# Designing a minibinder against a bacterial glutaredoxin family protein

An exposed valine on a helix near the C terminus marks this site on the target, a bacterial glutaredoxin family protein. Hydrophobic side chains from the starting 72-residue minibinder converge on it, while acidic ones reach basic target residues around the rim. Every structure and outcome here is predicted, and none comes from measurement.

Target sequence: MTGSPHITFVTRDRCSICEDLHERVLAHTKRLGIDVVTVDVDTDPALLERYGHTVPVLLRADGTVLAAGRVSTPSLLVALVAAKRSNR

Starting binder: QNLTGDELLNRAEYYLNNGKGISEEDRDLIRRFFRLVELVEKGPDEFVDELEEIIDKAVRLVRKAMAAEEAQ

Co-folded model of the target and the binder:
Amino acid sequence: MTGSPHITFVTRDRCSICEDLHERVLAHTKRLGIDVVTVDVDTDPALLERYGHTVPVLLRADGTVLAAGRVSTPSLLVALVAAKRSNR
Amino acid sequence: QNLTGDELLNRAEYYLNNGKGISEEDRDLIRRFFRLVELVEKGPDEFVDELEEIIDKAVRLVRKAMAAEEAQ
Repeated sequence: MTGSPHITFVTRDRCSICEDLHERVLAHTKRLGIDVVTVDVDTDPALLERYGHTVPVLLRADGTVLAAGRVSTPSLLVALVAAKRSNR
Repeated sequence: QNLTGDELLNRAEYYLNNGKGISEEDRDLIRRFFRLVELVEKGPDEFVDELEEIIDKAVRLVRKAMAAEEAQ
């Protein structure tokens, strides 16, 4: 619960690769018990500046990039499991 | 500490196929890591715990191999 990793999915409306990745993120975070927060890049000027050209972006709680752009499901699974392992 | 999923998979594959000084035990660990990723992607949830257990070992192995290669 409170000890579970928290990740942020930075996305955009009308973005097919964002929608595809978001569906897979939701499915696999549920399987792994990972809390995910979704943020629209266009609602936050700082996020837009940093990620407006790279969405979709998946971020650790500390802000490091786990995945960006077109992401294969194997790569996504590895990134999510690694994020869940908080012993770093 | 900054290995993405793609980076871990790509480096693990590289060391499996091209790694000098990697033991057969380490190669077996990488092979099992890849099989578990495939199983979790396509199969039921029963392999999720195994993937979670092996991933730290795979990360440590890849980092060890990277450090050894840089020391050359």

Each candidate is built on, and compared with, the best design so far, called the reference. Swaps always refer to the binder.

1. I55->D + D56->W scores below the reference. I55 lies against the target's V78, V81 and A82, whereas aspartate reaches only V81. Tryptophan still rests on target R85 but gives up the salt bridges to R85 and R88. Charge on a greasy patch and lost ion pairs are both plausible costs.

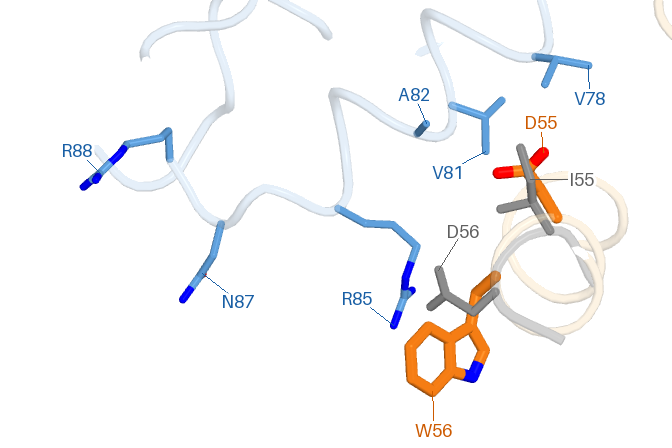
I55->D + D56->W near target V78, V81, A82, R85 and R88, with old side chains gray, new ones orange and target residues blue. These views use one predicted model apiece and draw its polar contacts as dashes; the discussion ignores those that don't recur across predictions.

2. N2->I + G5->T + E41->D + D56->I is expected to hurt. T5 meets the target's S75 and V78, but the binder shifts and its L8 and L9 leave V78. The shorter D41 keeps target T73 and loses P74, I56 cannot form salt bridges, and position 2 stays out of contact.

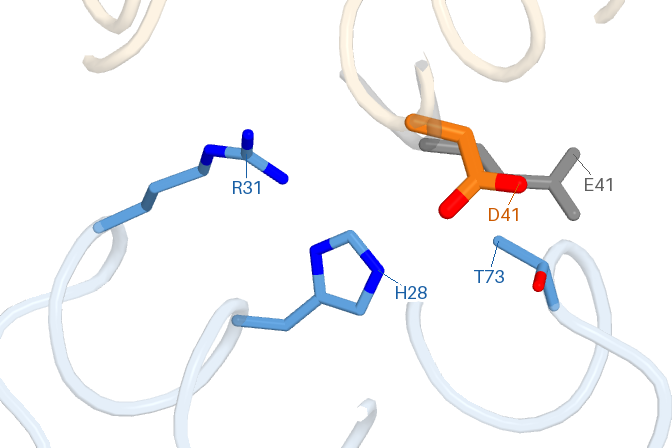
E41->D near target H28, R31 and T73, with the old binder overlaid on the new pose.

3. E41->L + D45->N + E52->Y + R63->Y scores far below the reference. The complex is too uncertain to read new contacts from. In the reference, D45 and E52 pair with the target's R31 and K84, so removing these acids may leave the basic rim without partners.

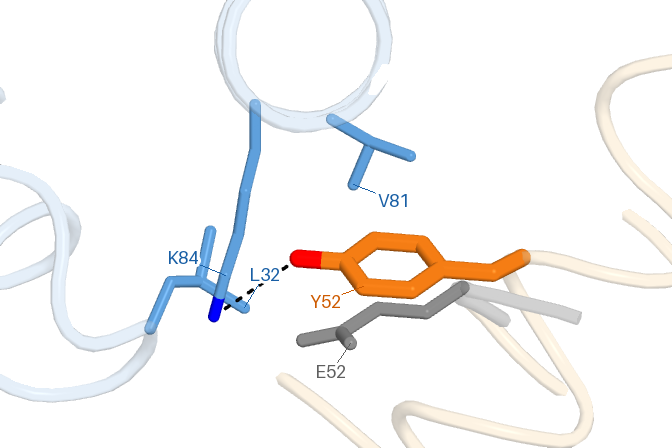
E52->Y beside target L32, V81 and K84.

4. D56->W + V59->W is expected to hurt. W56 spreads over the target's V81, A82 and R85, while W59 finds no lasting partner. The added packing apparently does not repay the loss of D56's salt bridges, though the two swaps are not separated.

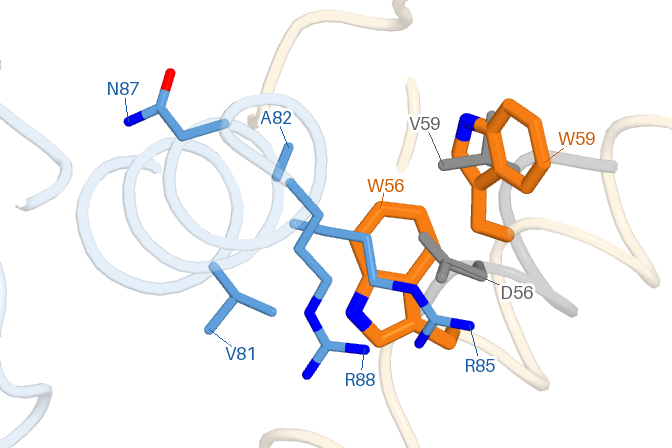
D56->W + V59->W with target V81, A82, R85 and R88.

5. G5->E + E52->N scores far lower, and the binder cannot be placed reliably. G5 sits close to the target's L66, V78 and A79, an unwelcoming spot for a carboxylate, and asparagine cannot replace E52's salt bridge to target K84. Either could be responsible.

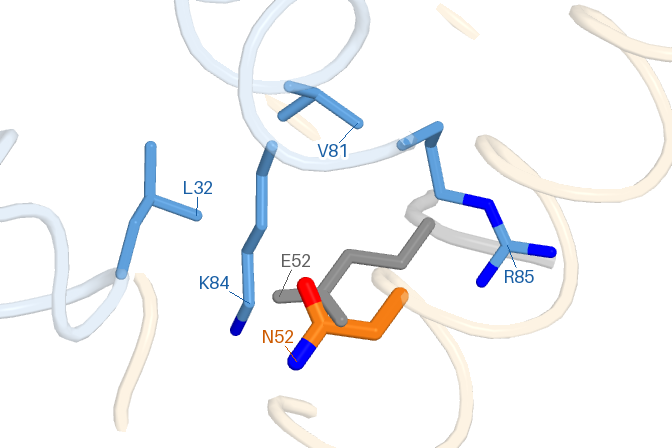
E52->N near target L32, V81, K84 and R85, with the candidate overlaid on the earlier pose.

6. E41->K + G43->S is expected to hurt badly, and yields no dependable model of the complex. In the reference, E41 lies against the target's T73 and P74, and G43 grazes R31. Reversing a charge near that arginine, or restricting a loop glycine, may be the trouble.

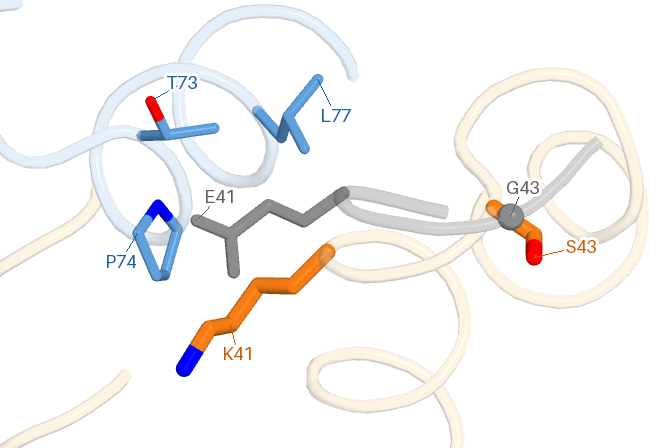
E41->K + G43->S with target T73, P74 and L77.

7. L3->I + D45->E scores below the reference. Position 3 loses only a glancing contact with target R60. Glutamate keeps the charge of D45 but not its salt bridge to target R31, which suggests that side-chain length matters here.

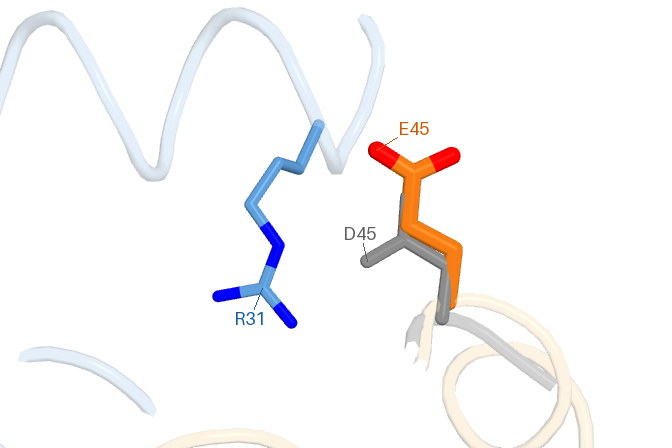
D45->E beside target R31.

8. Q1->N + F33->H scores far below the reference, with the binder's placement unresolved. Q1 only skims target R60, whereas F33 covers V78. A polar ring may suit neither that valine nor the binder's own core.

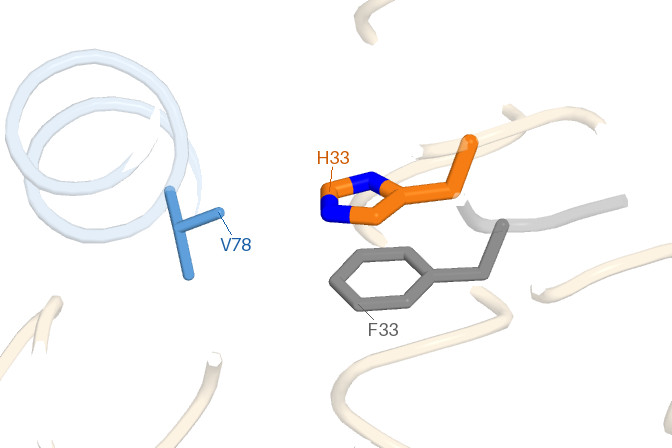
F33->H beside target V78.

9. N2->S + D6->P is expected to hurt. Position 2 has no stable partner before or after. Proline touches the target's S75 but lacks the hydrogen bonds that D6 makes to it, a likely reason for the drop.

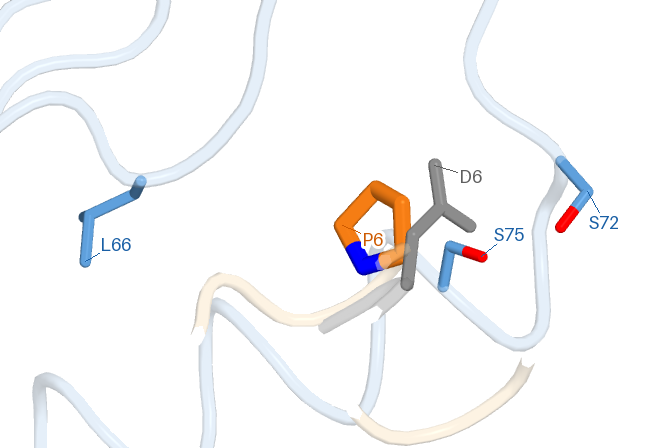
D6->P near target L66, S72 and S75.

10. F33->M + V40->I + I55->V + V59->T scores lower. I40 and V55 keep their predecessors' partners, T59 stays off the interface, and M33 lets go of target V78. That is the only evident loss, but these contacts cannot settle the cause.

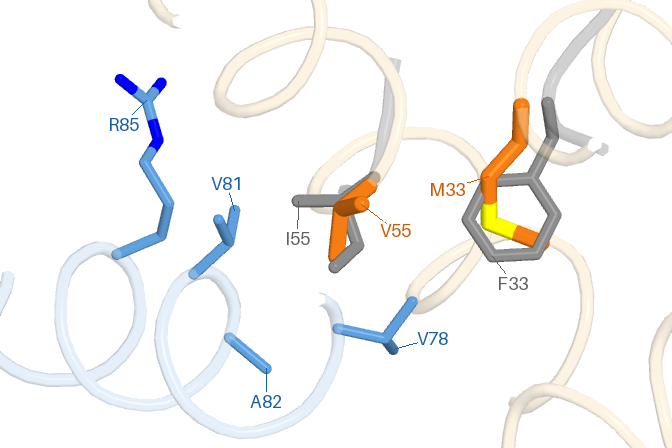
I55->V + F33->M with target V78, V81, A82 and R85.

11. Q1->S + L9->M + F33->L + E52->D scores about level with the reference and is not kept. L33 also leaves target V78, so that loss can be tolerated, and M9 retains only V78. D52 trades the salt bridge to target K84 for bridges to R85 and R88. These, with new packing on target V65 and L32, may balance the losses.

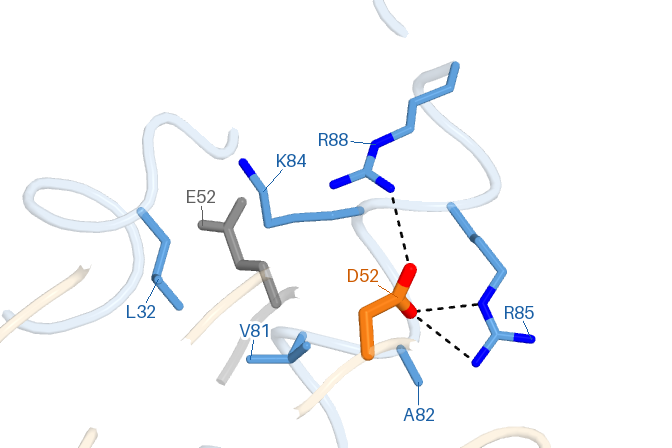
E52->D among target V81, K84, R85 and R88.

12. L3->W + V40->Y + E52->I + I55->K is expected to hurt greatly. No trustworthy pose emerges, leaving only the old contacts to reason from. Lysine puts charge where I55 meets the target's V78, V81 and A82, isoleucine removes the partner of K84, and tyrosine may crowd L77.

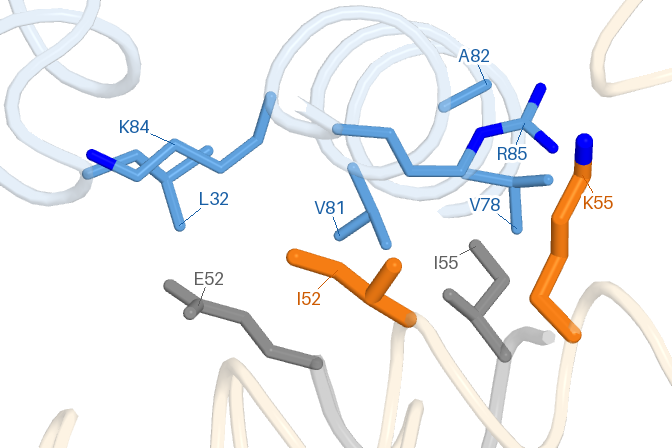
E52->I + I55->K with target V78, V81, A82 and K84.

13. G5->P + D6->A + L9->A + V37->T scores far above the reference and replaces it, carrying all four swaps forward. The binder settles into a new position. Where glycine hardly reached the target, P5 nestles against L66, V78 and A82. A6 makes a main-chain to main-chain hydrogen bond with target L66, touches A67 and keeps a backbone hydrogen bond to S75. A9 releases target V78, and T37 adds L77 to its contact with P74. Smaller side chains at 6 and 9 probably let the start of helix 1 draw closer, although no single swap can take the credit.

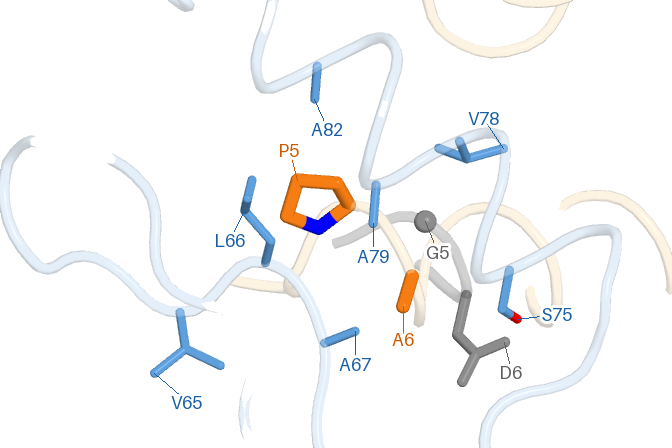
G5->P + D6->A with target L66, A67, S75, V78 and A82.

14. N10->D + E41->A scores far below the new reference. D10 gains a hydrogen bond to target S75, but alanine loses the one E41 makes to T73. Binder A9 also slips off P74, and E52 loses a salt bridge to R85, hinting that E41 helps hold the wider interface in place.

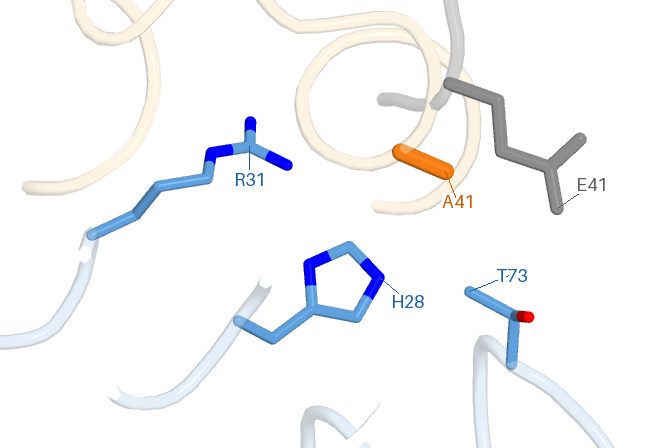
E41->A near target H28, R31 and T73.

15. T4->S + K42->E is expected to hurt. T4 leans on target V65, which serine only brushes, plausibly for want of the methyl group. Position 42 makes no lasting contact either way, though its charge reversal could contribute.

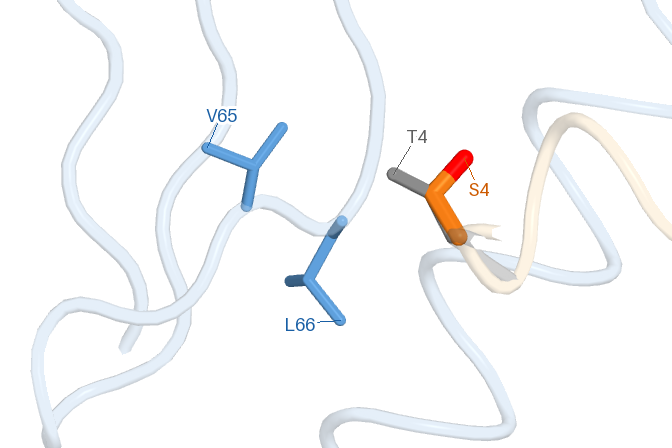
T4->S beside target V65 and L66.

16. E41->A + K42->E scores far lower. The hydrogen bond to target T73 goes again, and the backbone of A41 bonds to R31 instead. The binder shifts, parting T4 from target V65, P5 from A82 and A6 from the backbone of L66. Both candidates with A41 fall steeply, which implicates that swap without isolating it.

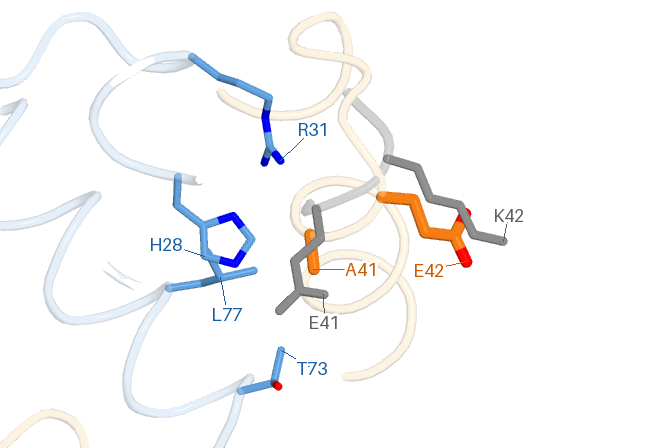
E41->A + K42->E near target H28, R31, T73 and L77, with the old binder overlaid on the new pose.

17. P44->G + K57->R is expected to help, and becomes the reference. Neither position has a persistent target partner before or after, so the contacts do not explain the gain. Glycine might relax the loop leading into helix 3, but that is conjecture.

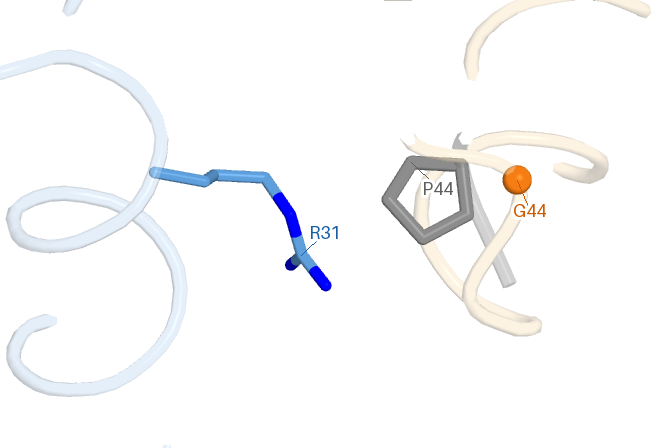
P44->G with target R31.

The best design overall scores far above the start and has a confidently predicted interface. It carries G5->P + D6->A + L9->A + V37->T + P44->G + K57->R.

Final binder: QNLTPAELANRAEYYLNNGKGISEEDRDLIRRFFRLTELVEKGGDEFVDELEEIIDRAVRLVRKAMAAEEAQ

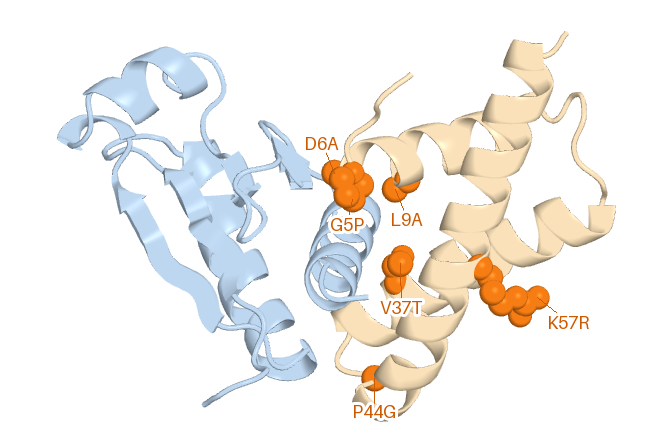
The final complex, with the target pale blue, the binder pale orange and side chains that differ from the start as orange spheres.

For this target, the predictions favor a compact start to helix 1. Binder T4 rests on target V65, P5 fits against L66, V78 and A82, and A6 bonds to the backbone of L66, with the small A9 and polar N10 meeting S75. In the centre they favor largely nonpolar packing, with the binder's F33, F34 and T37 around target P74, and L51 and I55 on the patch formed by L77, V78 and V81.

At the rim they favor acids: E41 for the target's T73, D45 for R31, and E52 and D56 for the K84 and R85 pair, with aspartate apparently tolerable at 52. Since the swaps all come in groups, the cautions are inferences. The predictions argue against charge at 5 or 55, histidine at 33, proline at 6, trimming T4, changing the length of the acid at 41 or 45, and trading any rim acid for a neutral or basic side chain.